Designing an antibody Fv against an Actinomadura crystallin-domain protein

The starting design is an antibody Fv that sits on strands and neighbouring loops of a beta/gamma crystallin 'Greek key' domain-containing protein from Actinomadura. All structures here are computed, and all outcomes come from evaluating their interfaces rather than from measurement.

Target: MKVLTGALALGCAAGVALGTATAASASVGDFTYRSGQKDFRLHNEADGPCHSLAEMGSRFKNLTGTTVELFSDKDCHGRHAYMEPHAGAAGAPEWAWSFRFLP

Starting design: VH: EVQLVQSGAEVKKPGESLKISCKGSGYKFTLSDIGWVRQMPGKGLEWMGVIAPVTSKTRYSPSFQGQVTISADKSISTAYLQWSSLKASDTAMYYCARGKFGFRRGQSDFTMDVWGKGTTVTVSS VL: QSVLTQPPSASGTPGQRVTISCSGSSSNIGAEAVYWYQQLPGTAPKLFIYRNNQRPSGVPDRFSGSKSGTSASLAISGLRSEDEADYYCAAWDDSTDAAVFGTGTKVTVL

This is the structural model for those sequences.
């Protein structure tokens, strides 16, 4: 029962354009990897931001509902590969230096 | 079914501009890249470049850098190949193809698994 | 830029084995995976071999690929009339950070 909320928007019609805050979407689920000698788990991370690794990443596993783009260089630069939603380890590069969750 | 649908044949004069299109369907367009390949009449295949639609990042073969512009509009699942001033030597068939990069130890690859049917461009006086 | 060199033609009679060579350099075939594409007359290319020696679904097992050093080879065993086409190798080239095709080989079935 939330249908009626929009009916009352008598706001300024002008300029609703851009500045509308886009709700940051999040990857639902876990993305796991190894960096250096440590294992990492990201849970429900926001889509978009680049994750640069201090040490080379490996053993990537995508259990999220979001495509992950992985990169050969830091700061999401260089060559890229994609891991599909729920891919587990499928499609994982042997190594990467950065990644992000695609919106 | 995964498809790439290319725009129709073009007949142009030298000096004119042109933008041809490649629309992907049957898959999530941002999951893959779009590559462009030229084939001049009676000649072999030439890799022109690639675009990652999610970021619009492009990469060109040295032979085509500065000669064409590759772009994409992910909101309509479409990639483009564009000339600002056509030459007679641009007469060719142009293919788009869906591509994926991979990188394993010591290997970097670009697989083109689905191809459009091509757009014929004829440039003559 | 660099190009992968293929013989311009190859031929055989039905049932024969035909091989197509693809010669590159340390910056491409020597370092990167090799792909092969078939182009039937008047059609778009089709992926026939990926990652040196793998076949996509639907490609007959009489097609096989191999790679050694800076060279690769496509073999067609049991040649058939429908194999008459142009064949192109391809690889990524690290020195240009771009893909490169071979010069192409026209296979004729006699």
């Amino acid at each position: 029962m939330k249908v009626l909320t929009g009916a009352l928007a008598l706001g300024c019609a002008a300029g609703v354009a851009l500045g509308t805050a886009t709700a940051a979407s999040a990857s639902v689920g876990d993305f796991t990897y190894r960096s250096g000698q440590k294992d990492f788990r990201l849970h429900n991370e926001a889509d978009g931001p680049c994750h640069s690794l201090a040490e080379m990443g490996s053993r990537f596993k995508n259990l999220t509902g979001t495509t992950v783009e992985l990169f050969s260089d830091k700061d999401c630069h260089g060559r890229h590969a994609y891991m599909e939603p729920h891919a587990g380890a499928a499609g994982a590069p042997e190594w990467a230096w950065s990644f992000r969750f695609l919106p | 079914e995964v498809q790439l649908v290319q725009s129709g044949a073009e007949v142009k004069k030298p000096g004119e501009s042109l933008k041809i299109s490649c629309k992907g369907s049957g898959y999530k367009f941002t999951l893959s890249d779009i590559g462009w390949v030229r084939q001049m009449p009676g000649k072999g295949l030439e890799w022109m470049g690639v675009i990652a639609p999610v970021t619009s990042k492009t990469r060109y073969s040295p032979s085509f850098q500065g000669q064409v512009t590759i772009s994409a509009d992910k909101s309509i699942s479409t990639a483009y190949l564009q000339w600002s001033s056509l030459k007679a030597s641009d007469t060719a068939m142009y293919y788009c193809a869906r591509g994926k990069f991979g990188f394993r130890r010591g290997q970097s690859d670009f697989t083109m698994d689905v191809w459009g049917k091509g757009t014929t461009v004829t440039v003559s006086s | 830029q660099s190009v992968l060199t293929q013989p311009p033609s190859a031929s055989g009679t039905p049932g024969q084995r035909v091989t197509i060579s693809c010669s590159g350099s340390s910056s491409n075939i020597g370092a990167e995976a090799v792909y092969w594409y078939q182009q039937l007359p008047g059609t778009a290319p089709k992926l026939f071999i990926y990652r040196n020696n793998q076949r996509p679904s639907g490609v007959p097992d009489r097609f096989s690929g191999s790679k050694s050093g800076t060279s690769a080879s496509l073999a067609i065993s049991g040649l058939r009339s429908e194999d008459e086409a142009d064949y192109y190798c391809a690889a990524w080239d690290d020195s240009t950070d771009a893909a490169v095709f071979g010069t192409g080989t026209k296979v004729t079935v006699l």

Numbering is sequential along each chain, and binder residues are marked VH or VL. VH Phe103, in CDR-H3, nestles among target Phe71, Ser72, Arg79, His80, Ala81, Pro93 and Trp95. VH Phe101 rests against target His80, and VH Asp33 hydrogen-bonds to target His80 and Tyr82. VH Arg104 and Arg105 lie against target Glu94, while VL Trp92, Asp94 and Asp97 gather around target Arg79.

1. VH Lys28→Gln/Lys100→Arg is expected to hurt. Neither lysine, in CDR-H1 or CDR-H3, has a steady target contact, yet the mutant cannot be placed reliably. The contacts do not explain this, and the start remains the working design.

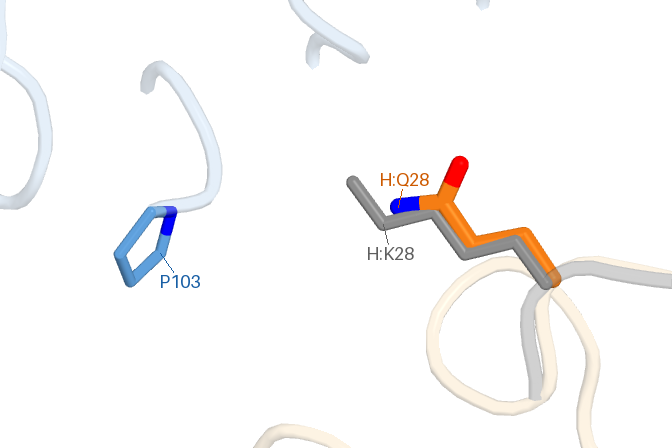
VH Lys28→Gln is laid onto the earlier pose near target Pro103, with the old side chain gray, the new one orange and the target blue. Throughout, dashed lines are the polar contacts of just the one model drawn; only those that persist from model to model count as bonds in the text.

2. VH Asp33→Leu/Arg105→Tyr is a predicted loss, with no dependable binding pose. Leucine cannot reproduce the CDR-H1 aspartate's hydrogen bonds to target His80 and Tyr82, though a ring beside target Glu94 may also matter.

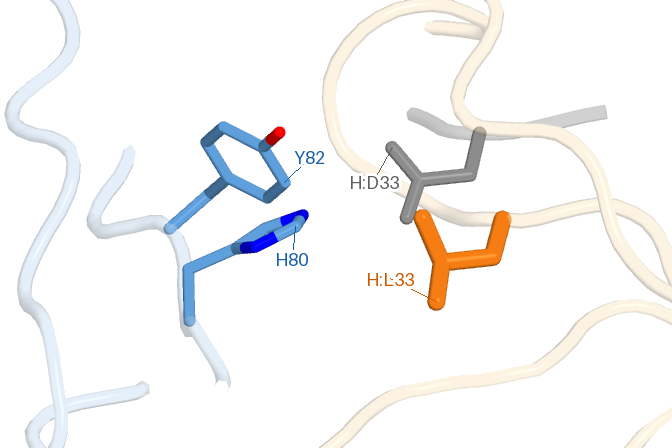
VH Asp33→Leu is shown with target His80 and Tyr82.

3. VH Arg104→Tyr/Gln107→Gly is predicted to bind far more tightly and becomes the working design. Tyrosine lies against target Glu94 as arginine did, and glycine, like glutamine, makes no steady contact. Elsewhere, VH Phe103 gains a backbone-to-backbone hydrogen bond with target Glu94, VH Phe101 reaches target Arg79, and VH Val54 meets target Tyr82. CDR-H3 may settle better with the ring, glycine's flexibility or both.

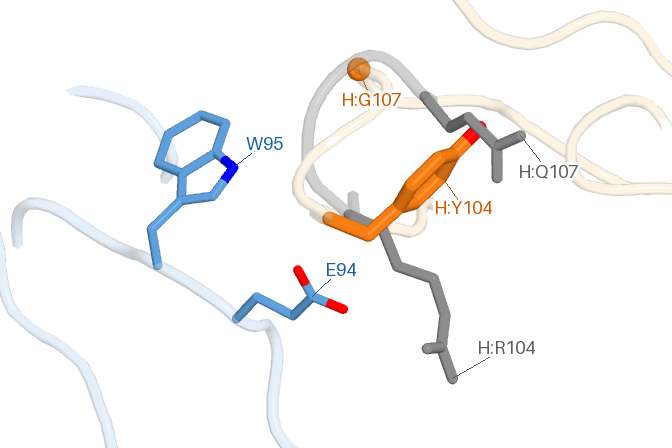
VH Arg104→Tyr/Gln107→Gly appears with target Glu94 and Trp95.

4. For VH Phe103→Ser/Tyr104→Asp, the predicted effect is strongly negative, and no reliable pose emerges. Serine probably leaves the phenylalanine's niche unfilled, while aspartate would bring a like charge to target Glu94.

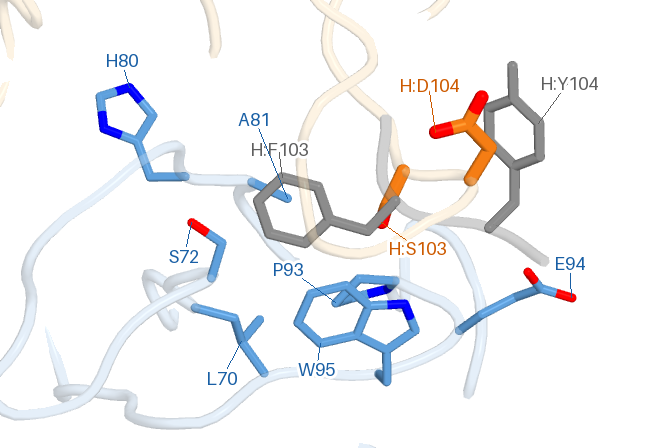
VH Phe103→Ser/Tyr104→Asp is shown with target His80, Pro93, Glu94 and Trp95.

5. VH Asp33→Phe/Phe103→Leu is predicted to impair binding severely, leaving the Fv's placement uncertain. The first replacement removes the hydrogen-bonding partner of target His80 and Tyr82. The second stays hydrophobic but gives up the flat ring beside target Pro93 and Trp95.

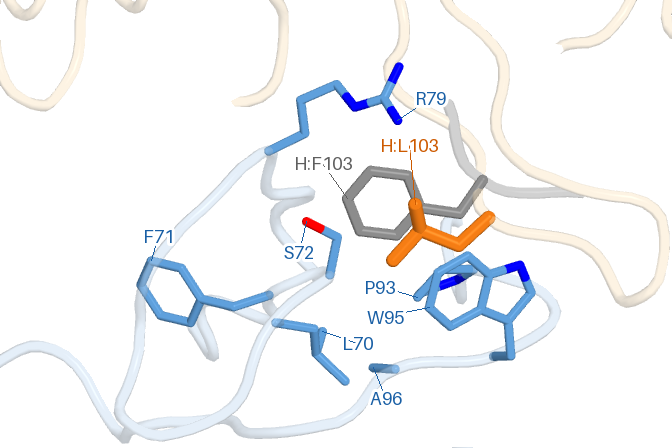
VH Phe103→Leu appears among target Phe71, Arg79, Pro93 and Trp95.

6. VH Arg105→Glu/VL Glu32→Asp is expected to help, and both replacements are carried forward. VH position 105 keeps its hydrogen bond to target Glu94, made through the binder's backbone and so compatible with charge reversal. The shorter CDR-L1 aspartate only grazes target Arg79, where glutamate formed a salt bridge. These contacts leave the gain unexplained.

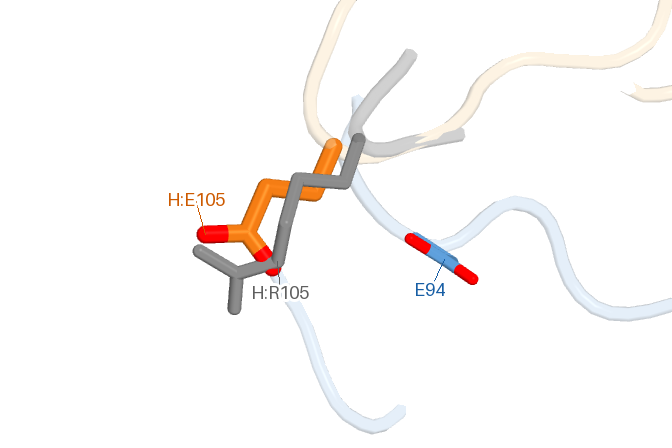
VH Arg105→Glu is shown beside target Glu94.

7. VH Phe101→Leu/VL Arg51→Pro brings a large predicted loss and no trustworthy pose. It removes both the ring against target Arg79 and His80 and the working design's salt bridge from CDR-L2 to target Glu94. Proline may also distort that loop.

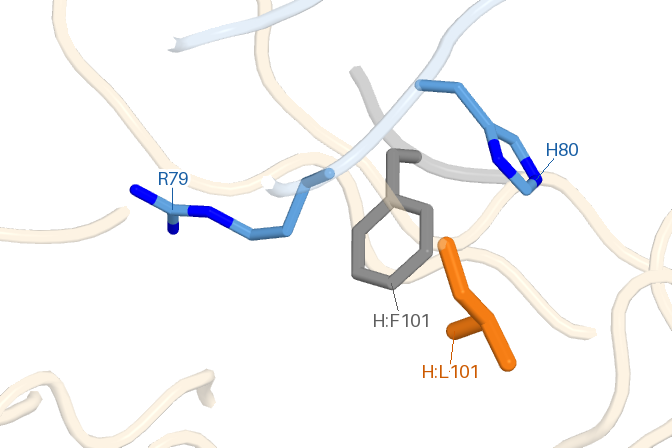
VH Phe101→Leu is overlaid on the earlier pose with target Arg79 and His80.

8. VH Asp33→Asn/VL Arg51→Gly is predicted to bind much more weakly, and its position is unresolved. Asparagine could still hydrogen-bond to target His80 and Tyr82 but lacks the charge, and glycine cannot form the salt bridge to target Glu94. Either loss could be responsible.

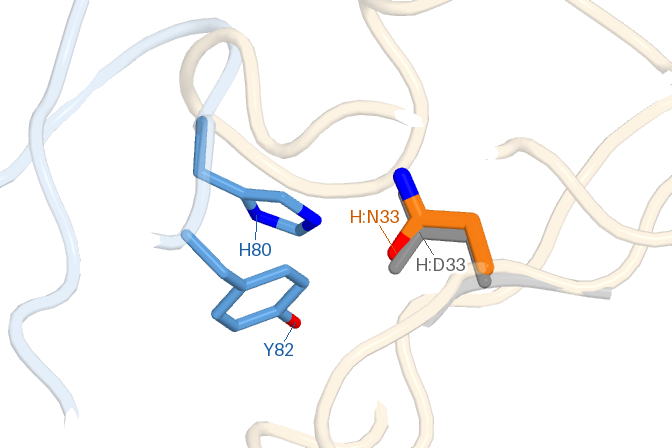
VH Asp33→Asn is laid onto the earlier pose with target His80 and Tyr82.

9. VH Tyr104→Ser/VL Asp97→Tyr is expected to hurt badly, with no credible pose. Serine could keep the backbone hydrogen bond to target Trp95 but offers little surface to target Glu94. VL Asp97, in CDR-L3, has no steady contact by this stage, although a bulky ring there might disturb its neighbours.

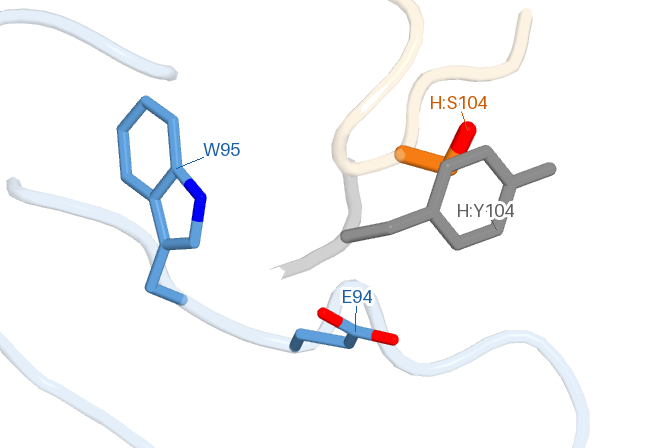
VH Tyr104→Ser appears with target Glu94 and Trp95.

10. The predicted effect of VH Phe101→Lys/Phe103→Leu is sharply negative. Both rings against target Arg79 and His80 are gone, and the mutant cannot be positioned with confidence. Lysine may additionally repel that arginine.

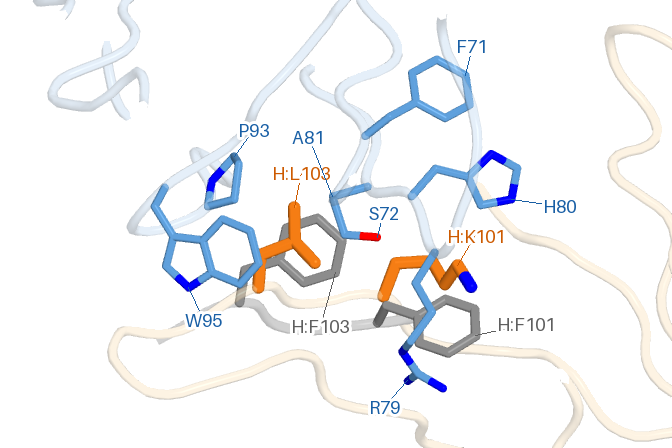
VH Phe101→Lys/Phe103→Leu is shown with target Arg79, His80, Pro93 and Trp95.

11. VH Phe103→Asp/Gly107→Tyr is a large predicted loss, without a settled pose. Burying a carboxylate in the phenylalanine's niche is probably costly. Tyrosine may also crowd the loop where glycine just brushes target Trp95.

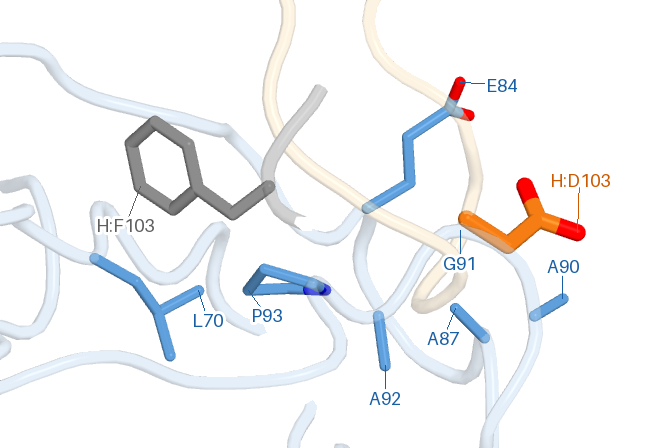
VH Phe103→Asp is overlaid on the earlier pose with target residues including Leu70, Glu84 and Pro93.

12. VH Phe103→Tyr/VL Asp94→Gln is predicted to impair binding greatly, and no reliable placement is found. The niche may have no room for even an added hydroxyl. However, the VL replacement also removes a negative charge in light contact with target Arg79, so the cause is not isolated.

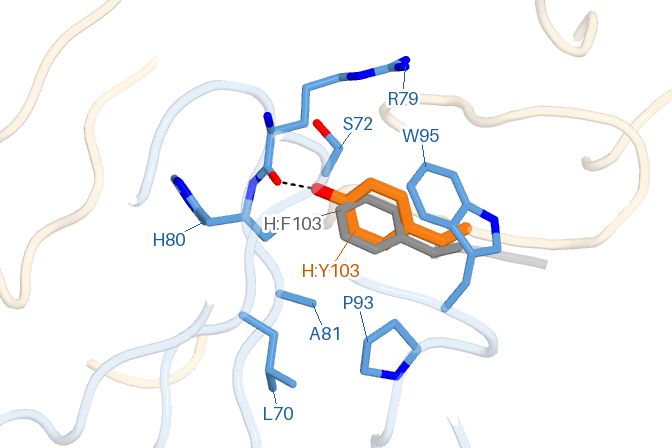
VH Phe103→Tyr appears among target Ser72, His80, Pro93 and Trp95.

13. VH Ala52→Leu/Phe101→Gln is predicted to bind far more weakly, with its pose in doubt. The CDR-H2 alanine only skims target His80 and Tyr82, where leucine may be too large. Glutamine probably covers target Arg79 and His80 less well than a ring.

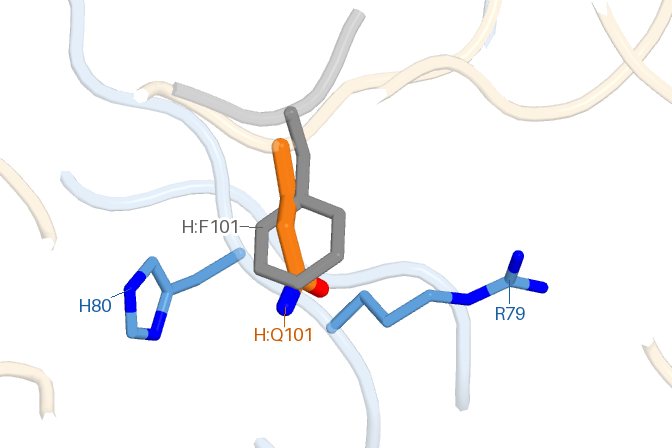
VH Phe101→Gln is laid onto the earlier pose beside target Arg79 and His80.

14. VH Ser32→Tyr/Arg59→Ser leaves predicted binding about unchanged and is not kept. Either side chain at VH position 32 merely grazes target Tyr82. The CDR-H2 arginine's faint contact with target Gly78 and Arg79 disappears, as does the hydrogen bond from VH Asp33 to target Tyr82, suggesting that neither is essential.

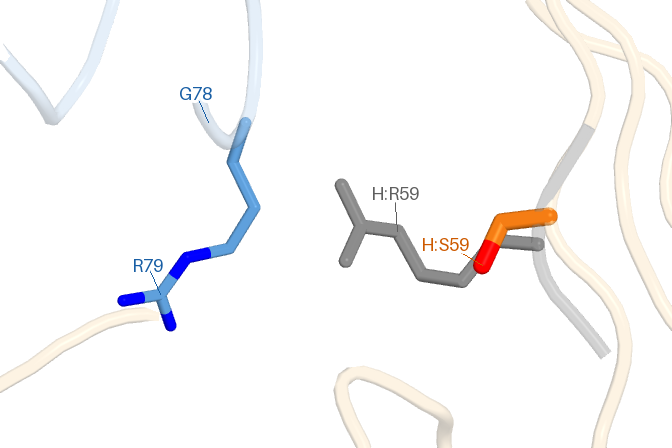
VH Arg59→Ser is shown with target Gly78 and Arg79.

15. VH Thr30→Lys/Val54→Tyr is a predicted gain and becomes the working design. In CDR-H2, valine touches target Leu102, whereas tyrosine also reaches target Thr67 and Tyr82 and hydrogen-bonds to the backbone of target Pro103. The new lysine, like threonine, hardly meets target Tyr82. VH Lys28 gains a salt bridge to target Glu84, while VH Leu31 leaves target Thr67 and VH Asp33 loses its bond to target Tyr82. The ring's reach is a plausible explanation, but neither replacement is tested alone.

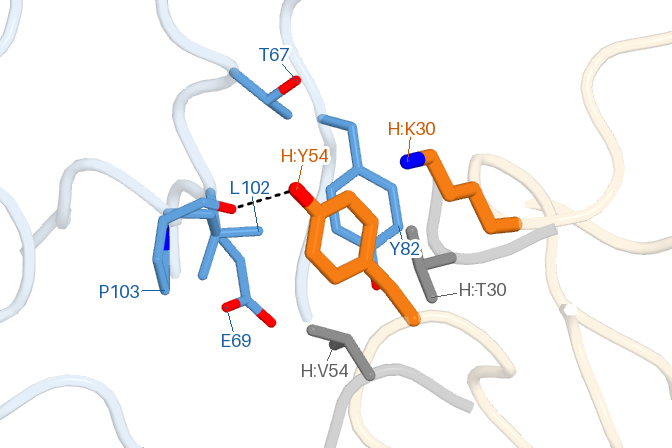
VH Thr30→Lys/Val54→Tyr appears with target Thr67, Tyr82, Leu102 and Pro103.

16. For VH Lys30→Ile/Leu31→Met, the predicted effect is roughly neutral, so the working design stands. VH position 30 stays at the fringe of target Tyr82. Methionine keeps leucine's contacts with target Tyr82 and Glu84 and adds target Thr67, without evident benefit.

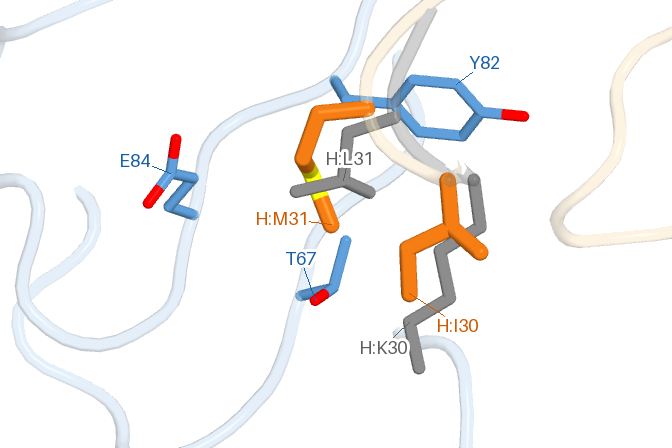
VH Lys30→Ile/Leu31→Met is shown with target Thr67, Tyr82 and Glu84.

17. VH Phe101→Tyr/Tyr104→Lys is expected to hurt. The new tyrosine keeps target Arg79 but loses target His80. Lysine forms a salt bridge with target Glu94, yet that glutamate loses its hydrogen bonds to the backbones of VH Phe103 and Glu105 and its salt bridge to VL Arg51. The new ion pair, even with extra packing by VH Thr55 and Phe103, apparently cannot make up the difference.

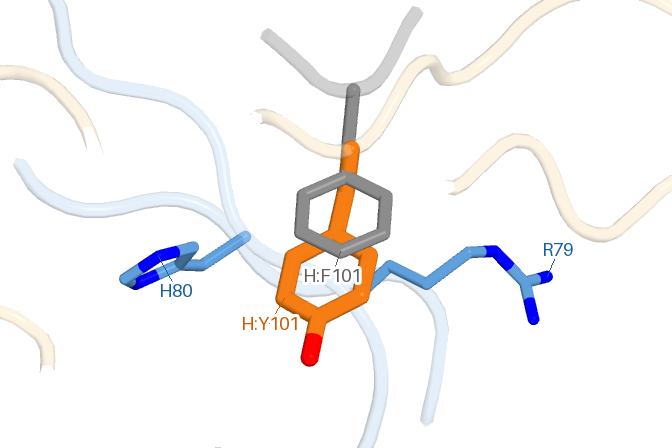
VH Phe101→Tyr appears beside target Arg79 and His80.

The best design overall is mutant 15, which carries VH Thr30→Lys/Val54→Tyr/Arg104→Tyr/Arg105→Glu/Gln107→Gly and VL Glu32→Asp. It is predicted to bind far more tightly than the start, although its interface is modelled with only moderate confidence.

Final design: VH: EVQLVQSGAEVKKPGESLKISCKGSGYKFKLSDIGWVRQMPGKGLEWMGVIAPYTSKTRYSPSFQGQVTISADKSISTAYLQWSSLKASDTAMYYCARGKFGFYEGGSDFTMDVWGKGTTVTVSS VL: QSVLTQPPSASGTPGQRVTISCSGSSSNIGADAVYWYQQLPGTAPKLFIYRNNQRPSGVPDRFSGSKSGTSASLAISGLRSEDEADYYCAAWDDSTDAAVFGTGTKVTVL

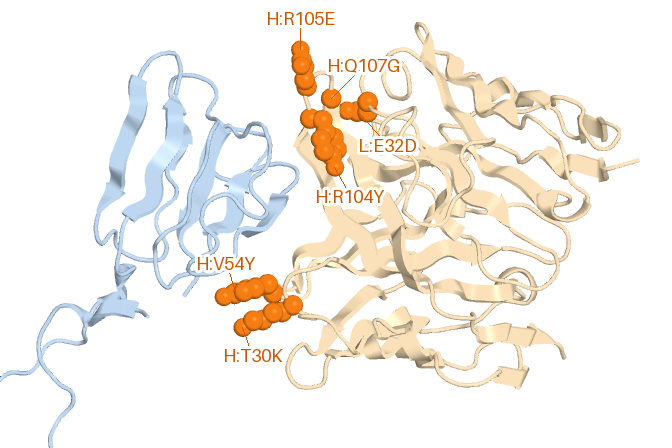
The final complex shows the target in pale blue, the binder in pale orange and the side chains that differ from the start as orange spheres.

The predictions favor an aromatic CDR-H3: VH Phe103 in the niche beside target Pro93 and Trp95, VH Phe101 against target Arg79 and His80, and VH Tyr104 against target Glu94, accompanied by glycine at VH 107. This loop also holds target Glu94 and Trp95 through its backbone, which may explain why VH 105 accepts either charge. Outside it, they favor tyrosine at VH 54, reaching the target's C-terminus, and aspartate at VH 33, bonded to target His80. Complementary charges complete the final model, with VL Asp32 and Asp94 at target Arg79, VL Arg51 at target Glu94, and VH Lys28 at target Glu84. VH positions 30 to 32 and 59 appear tolerant.

The predictions disfavor replacing either interface phenylalanine, even with leucine or tyrosine, putting a small or charged residue at VH 104, and removing VH Asp33 or VL Arg51. They also argue against gaining a salt bridge at the expense of the backbone hydrogen bonds. Because the replacements come in pairs, each preference for a single position remains an inference.